Scientist: The target is citrate lyase holo-[acyl-carrier protein] synthase from Marispirochaeta: MAALELQEILTARETRSRRIKSFLVRYRLPLIVLTLNIPGPDKTPKWAEQVFSAGIRVARETFSPLHEKTCRASSGFEWYGVVEGESLSLKKAAVGIEEAHPLGRLFDFDLHVPDAPQPDRRALGLEPRRCLACDRPAHECARSRRHELDELLRMIQSLLDACGSDQGYTLQK

The starting binder is a nanobody: QVQLVESGGALVQPGGSLRLSCAASGFKLSNRAWRWYRQAPGKEREWVAGMGHKGSSASYEDSVKGRFTISRDDARNTVYLQMNSLKPEDTAVYYCNVYGEQDYWGQGTQVTVSS

The two are predicted to dock like this:
Amino acid sequence: MAALELQEILTARETRSRRIKSFLVRYRLPLIVLTLNIPGPDKTPKWAEQVFSAGIRVARETFSPLHEKTCRASSGFEWYGVVEGESLSLKKAAVGIEEAHPLGRLFDFDLHVPDAPQPDRRALGLEPRRCLACDRPAHECARSRRHELDELLRMIQSLLDACGSDQGYTLQK
Amino acid sequence: QVQLVESGGALVQPGGSLRLSCAASGFKLSNRAWRWYRQAPGKEREWVAGMGHKGSSASYEDSVKGRFTISRDDARNTVYLQMNSLKPEDTAVYYCNVYGEQDYWGQGTQVTVSS
């Protein structure tokens, strides 16, 4: 059981890494990758599809990808966008979505560029990603397990209610 | 209001060539990525080619690379897909697509490759 779960996690990470490399080699353009910050062991809860769709929509509007692909697996949802743009400008735009969008705390936008190191928030002088439930850095709350899963899910429902009143989103267990 | 109109689809023999056009009204090409998709009967719509919003980058699906060329003419607000060495597998309705405030699609143009 534990060995099988670990093997599944490692396989998913390897598959994502190979896919990213394939995009960069094949298209030789920057790549935006969207994943979701989903608390708990279920990475594909029913409400996540609507959050993923919202993230894709804002990514399309922001980055104007000339090619894109979605992948849906038990390990989570992934969107890949092949884009034009300067690395710093793309990273700033990605962080801007995460900070300003109503569901932005649930989005994880990564930037990959051909033949160059990936910039990160700290290297750009930007604040760390905020926790879903508070103003602390997300990695601190996750590492310390500061918030119970129920609290995180209630916060997600609040975000969905504020964003999806026109669309009827409902968090389901 | 944004409108995309594809044209140029036809019946051609294998090995033949076609040039598809997508004319836009209601916005300017130079600020948008343009994409061509196709949908064969009974299949899902698939990406064929894309051109970046600056017009300097183009990418292609593997099965068409080297045979198809995407281009654009900003003065005519039109995007083209030059299709060479056509195969029966290229038979589909071809759609152009652009992102803006919404996801805009044309009505499509039919390409049929048959002997």
């Amino acid at each position: 059981m534990a060995a099988l779960e670990l093997q599944e996690i490692l396989t998913a990470r390897e598959t994502r890494s190979r896919r990213i490399k394939s995009f960069l080699v094949r298209y030789r353009l920057p790549l935006i990758v969207l994943t979701l910050n989903i608390p708990g062991p279920d990475k594909t809860p029913k409400w996540a599809e609507q959050v993923f769709s919202a993230g894709i929509r804002v990514a399309r509007e922001t980055f104007s990808p000339l090619h894109e692909k979605t992948c849906r697996a038990s390990s989570g949802f992934e969107w890949y966008g092949v884009v034009e743009g300067e690395s710093l400008s793309l990273k700033k735009a990605a962080v801007g979505i995460e900070e300003a969008h109503p569901l932005g705390r649930l989005f994880d936008f990564d930037l990959h560029v051909p033949d160059a190191p990936q910039p990160d928030r700290r290297a750009l002088g930007l604040e760390p990603r905020r926790c879903l439930a508070c103003d602390r850095p997300a990695h601190e709350c996750a590492r310390s397990r500061r918030h119970e899963l129920d609290e995180l899910l209630r916060m997600i429902q609040s975000l969905l209610d504020a964003c999806g009143s026109d669309q009827g989103y409902t968090l389901q267990k | 209001q944004v409108q995309l109109v594809e044209s140029g689809g036809a019946l051609v023999q294998p090995g033949g060539s076609l040039r598809l056009s997508c004319a836009a009204s209601g916005f300017k090409l130079s600020n948008r990525a343009w994409r061509w998709y196709r949908q064969a009967p009974g299949k899902e719509r698939e990406w064929v080619a894309g051109m970046g919003h600056k017009g300097s980058s183009a990418s292609y699906e593997d099965s068409v690379k080297g045979r198809f060329t995407i281009s654009r003419d900003d003065a005519r607000n039109t995007v083209y897909l030059q299709m060479n060495s056509l195969k029966p597998e290229d038979t589909a309705v071809y759609y152009c697509n652009v992102y803006g405030e919404q996801d805009y699609w044309g009505q499509g143009t039919q390409v049929t490759v048959s002997s």

Where do they meet?

Colleague: The target offers Arg26, Tyr27, Arg57, Arg60 and Glu61 in helices, Leu66, His67 and Glu68 on a strand, and Leu29, Ser64, Pro65 and Glu84 in loops. Numbering runs sequentially along each chain, without an antibody scheme. All structures and binding effects here come from computation rather than measurement. Each variant is compared with the reference, the best design so far.

Scientist: What does serine 57 to leucine do in the binder's CDR2?

Colleague: It ranks far worse. Ser57 rests against the target's Leu29 and Glu84, hydrogen-bonding to Glu84 through both backbone and side chain. The variant cannot be placed reliably, but leucine has no hydroxyl to offer the carboxylate, a plausible cause.

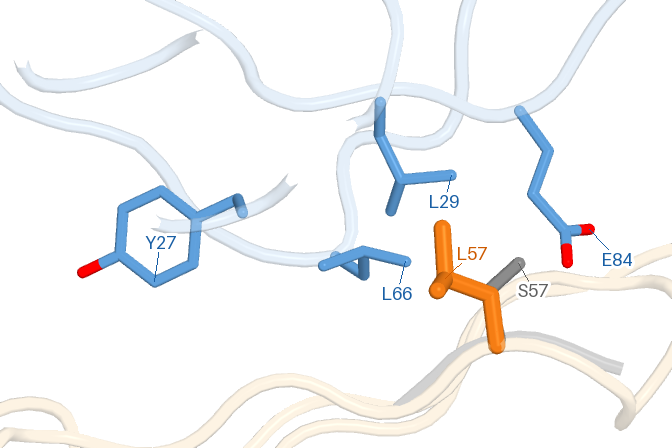
Serine 57 to leucine, laid onto the reference pose, with the old side chain gray, the new one orange and target Tyr27, Leu29, Leu66 and Glu84 blue. Each close-up shows one of several predicted models, with close polar atoms joined by dashes; a bond that most other predictions lack is treated as absent in the text.

Scientist: And serine 57 to leucine together with leucine 29 to isoleucine in CDR1?

Colleague: Predicted affinity falls sharply. The binder's Leu29 has no stable contact with the target, and no dependable pose emerges. The replacement at 57 may be explanation enough.

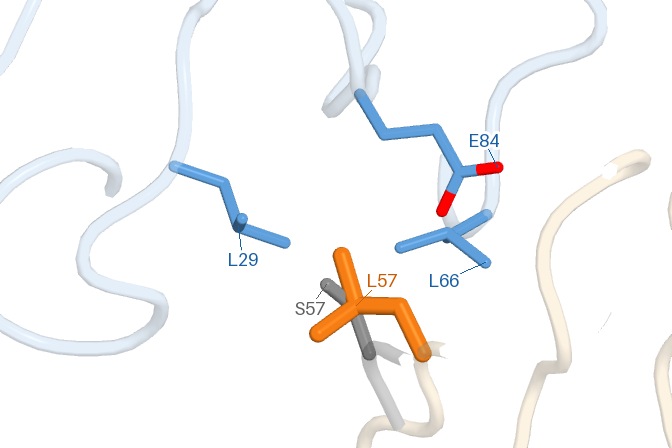
Serine 57 to leucine beside target Leu29, Leu66 and Glu84.

Scientist: What about arginine 35 to lysine in CDR1, with tyrosine 99 to phenylalanine in CDR3?

Colleague: That variant is far inferior by the score. Arg35 lies against target Leu66 and forms a salt bridge with Glu68, while Tyr99 hydrogen-bonds to target Arg60 and Glu68. Lysine keeps the charge but has less reach, and phenylalanine lacks the hydroxyl. Either could matter, and the new pose is uncertain.

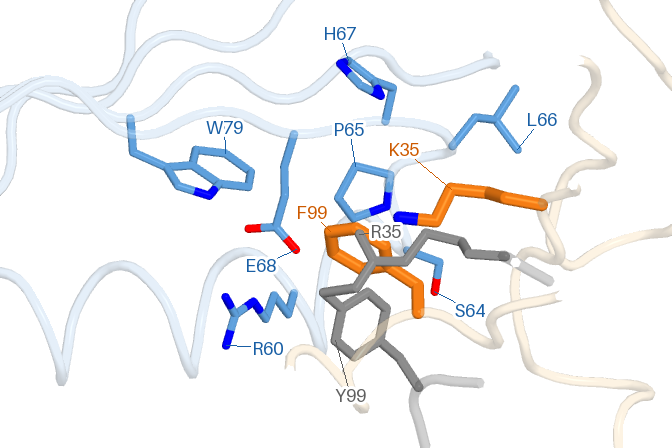
Arginine 35 to lysine and tyrosine 99 to phenylalanine near target Arg60, Leu66 and Glu68.

Scientist: How does serine 56 to tyrosine fare in CDR2?

Colleague: It is predicted to diminish binding greatly. Ser56 hydrogen-bonds to target Glu84. A large ring may not fit there, though without a trustworthy pose that remains an inference.

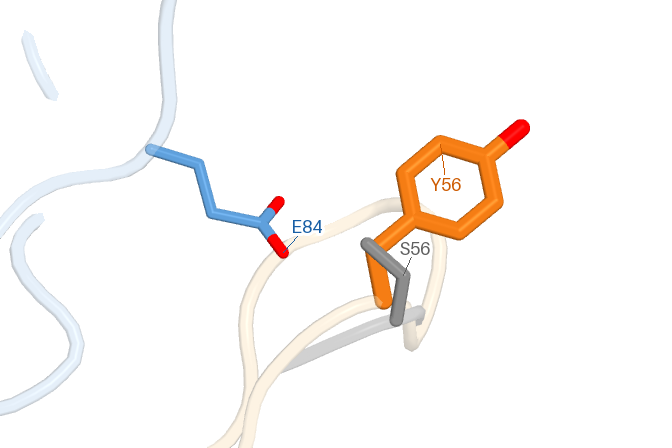
Serine 56 to tyrosine, laid onto the reference pose beside target Glu84.

Scientist: Suppose CDR2 takes lysine 54 to asparagine and serine 59 to tyrosine?

Colleague: The modelled interface deteriorates badly. Lys54 leans on target Glu84 and bonds to it through the backbone, while Ser59 sits against target Tyr27. Bulk at 59 could disturb that fit, but the variant's position is unresolved and the effects cannot be separated.

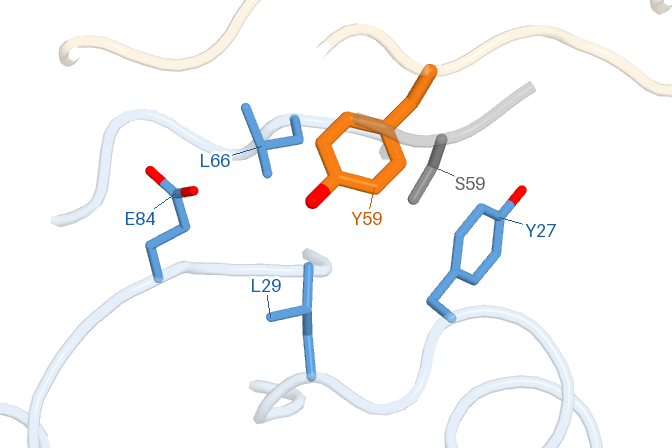
Serine 59 to tyrosine with target Tyr27, Leu29, Leu66 and Glu84.

Scientist: And alanine 33 to methionine in CDR1, with histidine 53 to threonine in CDR2?

Colleague: The pair ranks much worse. Ala33 nestles against target Ser64, and His53 meets target Glu84 with packing and a backbone hydrogen bond. Methionine might crowd its neighbor, or threonine might support the loop poorly. No convincing pose is available to decide.

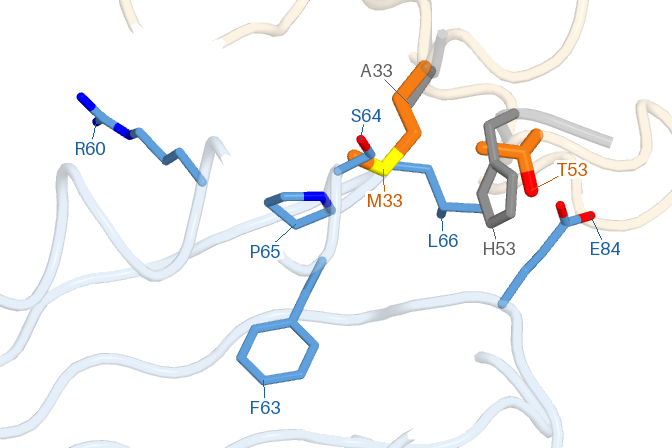
Alanine 33 to methionine and histidine 53 to threonine, laid onto the reference pose near target Ser64, Leu66 and Glu84.

Scientist: What happens with alanine 58 to threonine in CDR2?

Colleague: Predicted affinity rises, and this becomes the reference. Ala58 makes no lasting contact, and Thr58 only grazes target Leu29 and Leu66. Such light contact hardly explains the gain, though the branched side chain may steady the local backbone.

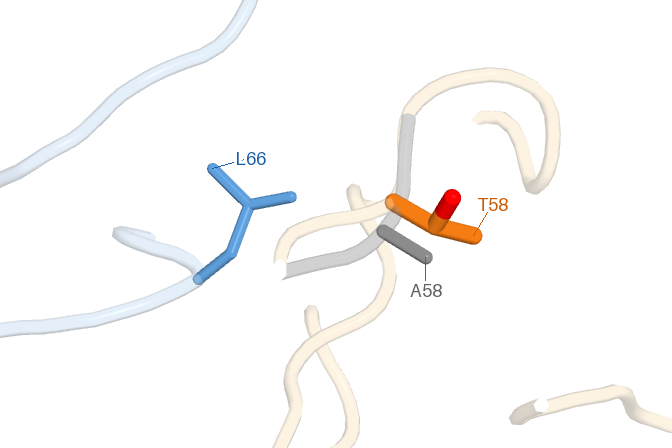
Alanine 58 to threonine beside target Leu66.

Scientist: With Thr58 in place, what does serine 57 to leucine do?

Colleague: It ranks far worse. Ser57 still hydrogen-bonds to target Glu84 in the reference, and the variant has no reliable placement. Thr58 apparently cannot compensate.

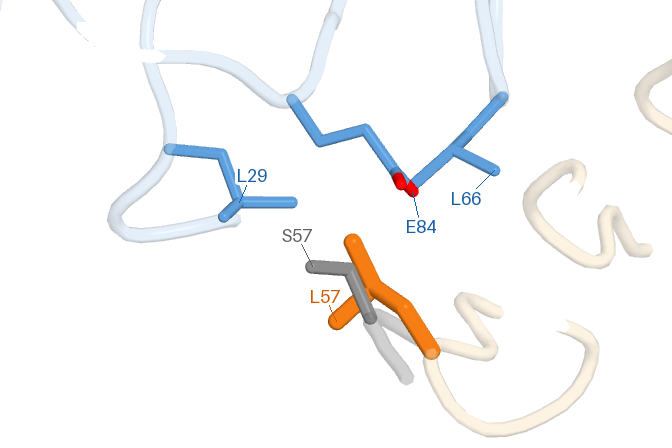
Serine 57 to leucine near target Leu29, Leu66 and Glu84.

Scientist: What if lysine 54 to serine accompanies serine 57 to leucine?

Colleague: Predicted affinity falls steeply. Both original residues engage target Glu84, and the new contacts are too uncertain to read. Since Leu57 alone does similar damage, this says little about Ser54.

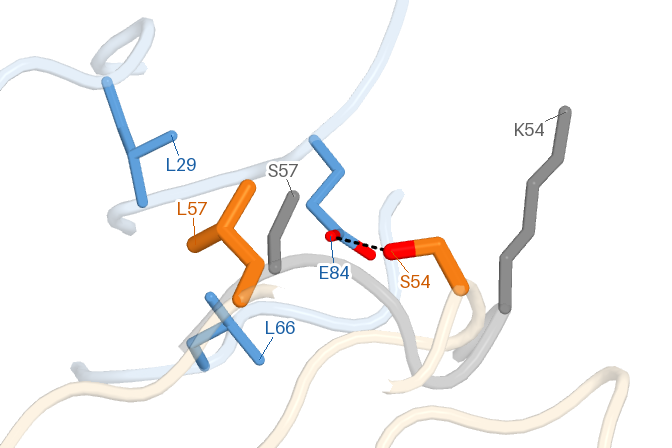
Lysine 54 to serine and serine 57 to leucine with target Leu29, Leu66 and Glu84.

Scientist: How about glycine 52 to tyrosine, also in CDR2?

Colleague: By the score, it is greatly inferior. Gly52 just brushes target Leu66 and Glu84. Glycine may supply clearance or a backbone shape that tyrosine cannot, although the variant yields no credible pose to check.

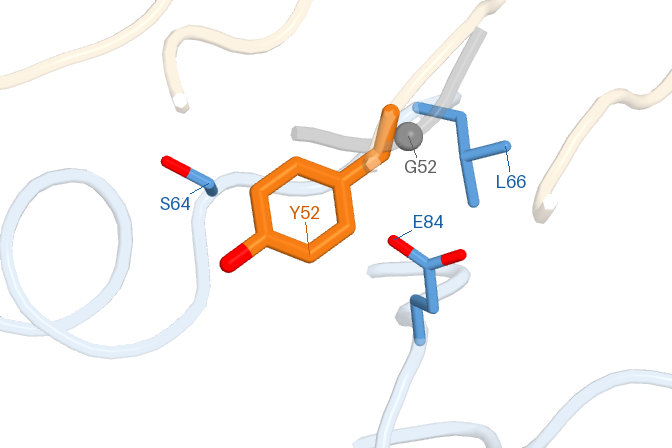
Glycine 52 to tyrosine, laid onto the reference pose near target Ser64, Leu66 and Glu84.

Scientist: And methionine 51 to histidine with serine 56 to isoleucine, in that same loop?

Colleague: The modelled interface deteriorates severely. Met51 lightly touches target Leu66, and Ser56 bonds to target Glu84. Histidine might disrupt the loop's packing, while isoleucine brings hydrocarbon near a charge. The pose is undetermined, and neither replacement can be singled out.

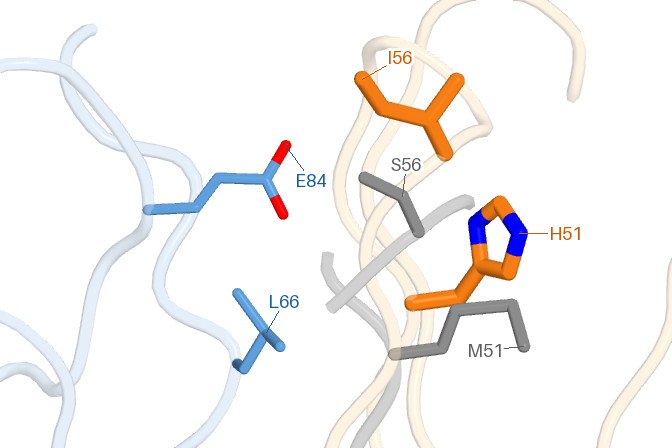
Methionine 51 to histidine and serine 56 to isoleucine beside target Leu66 and Glu84.

Scientist: What does serine 59 to glycine give?

Colleague: It ranks worse. In this reference Ser59 skims target Tyr27, Leu29 and Leu66, whereas glycine keeps only the faint Leu66 contact. Elsewhere, binder Asp103 gains a salt bridge with target Arg60, and Ser56 loses its bond to target Glu84. Glycine's flexibility may loosen CDR2.

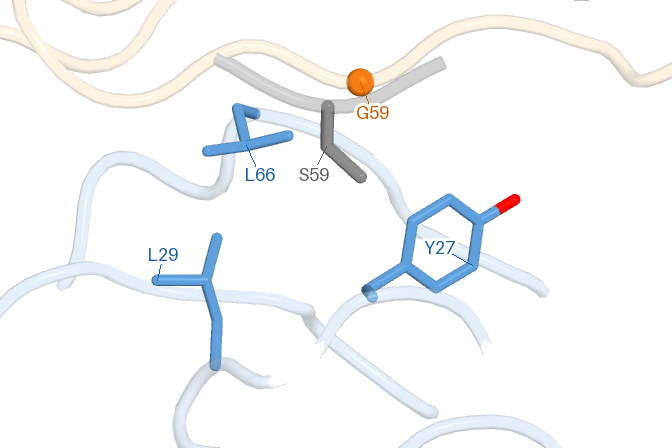
Serine 59 to glycine with target Tyr27, Leu29 and Leu66.

Scientist: What about lysine 54 to serine with serine 56 to threonine?

Colleague: Together they are predicted to boost binding, and both join Thr58 in the reference. Ser54 keeps the backbone bond to target Glu84 and trades lysine's packing for a side-chain hydrogen bond. Thr56 gives up serine's bond and only grazes Glu84. Binder Arg32 also settles against target Glu61 and bonds to its backbone. A short hydroxyl donor at 54 may suit the carboxylate, but the credit belongs to the pair.

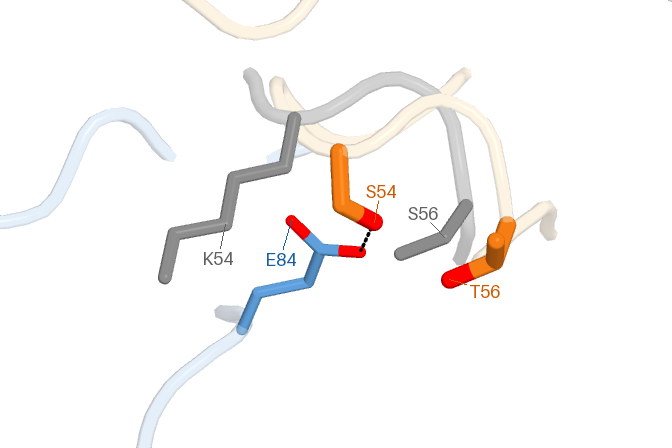
Lysine 54 to serine and serine 56 to threonine beside target Glu84.

Scientist: On that background, how does serine 57 to leucine fare?

Colleague: It is far inferior by the score. Leu57 still lies against target Glu84, but loses the backbone and side-chain bonds to it, along with the contact with target Leu29. Binder Trp47 gains packing against target Leu66, which seems a poor substitute.

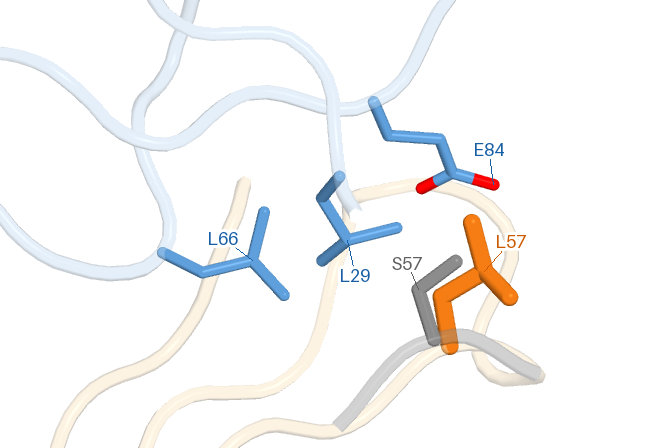
Serine 57 to leucine alongside target Leu29, Leu66 and Glu84.

Scientist: And glycine 50 to alanine in CDR2?

Colleague: Predicted affinity falls a long way. Alanine presses against target Leu66, which glycine scarcely reaches, and Tyr99 gains packing and a hydrogen bond with target Glu68. However, binder Arg32 loses its bonds to the backbone of target Arg60 and Glu61, and its packing against Glu61. The added methyl may shift how the nanobody sits.

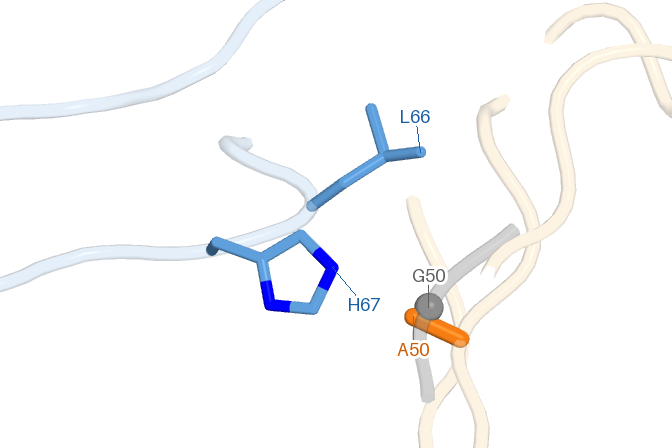
Glycine 50 to alanine near target Leu66 and His67.

Scientist: Which design is best overall?

Colleague: The one carrying lysine 54 to serine, serine 56 to threonine and alanine 58 to threonine. It ranks far better than the start, with a confidently predicted interface.

Its sequence is: QVQLVESGGALVQPGGSLRLSCAASGFKLSNRAWRWYRQAPGKEREWVAGMGHSGTSTSYEDSVKGRFTISRDDARNTVYLQMNSLKPEDTAVYYCNVYGEQDYWGQGTQVTVSS

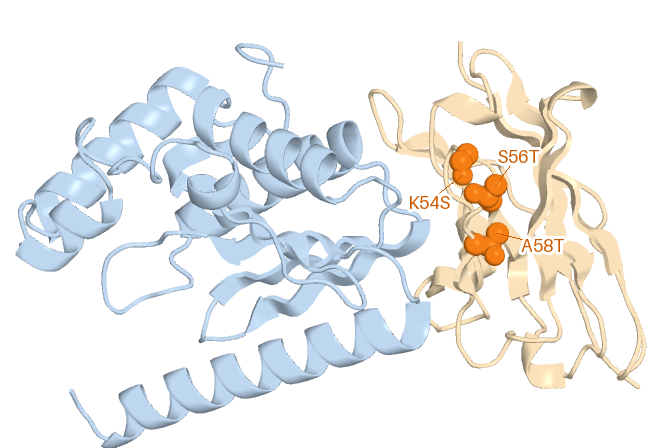
The whole final complex, with the target pale blue, the binder pale orange and side chains that differ from the start as orange spheres.

Scientist: So what does this target want from a binder?

Colleague: The predictions favor a compact, polar CDR2, with His53, Ser54 and Ser57 bonding to target Glu84 through backbone and side chains. They favor keeping glycine at 50 and 52 and serine at 59, with threonine at 58 and, alongside Ser54, at 56.

Elsewhere, the favored design pairs charges, binder Arg35 with target Glu68 and binder Asp62 with target Arg26. Arg32 bonds to the target's backbone, and small Ala33 fits against target Ser64. Aromatic rings supply packing, Trp47 against target Tyr27 and His67, and Tyr99 against target Arg60 and Glu61. These roles rest on modelled contacts, since no variant isolates them.

The predictions argue against leucine at 57, large rings at 52 or 56, and even an extra methyl at 50. A new contact can accompany a worse design when existing hydrogen bonds are lost.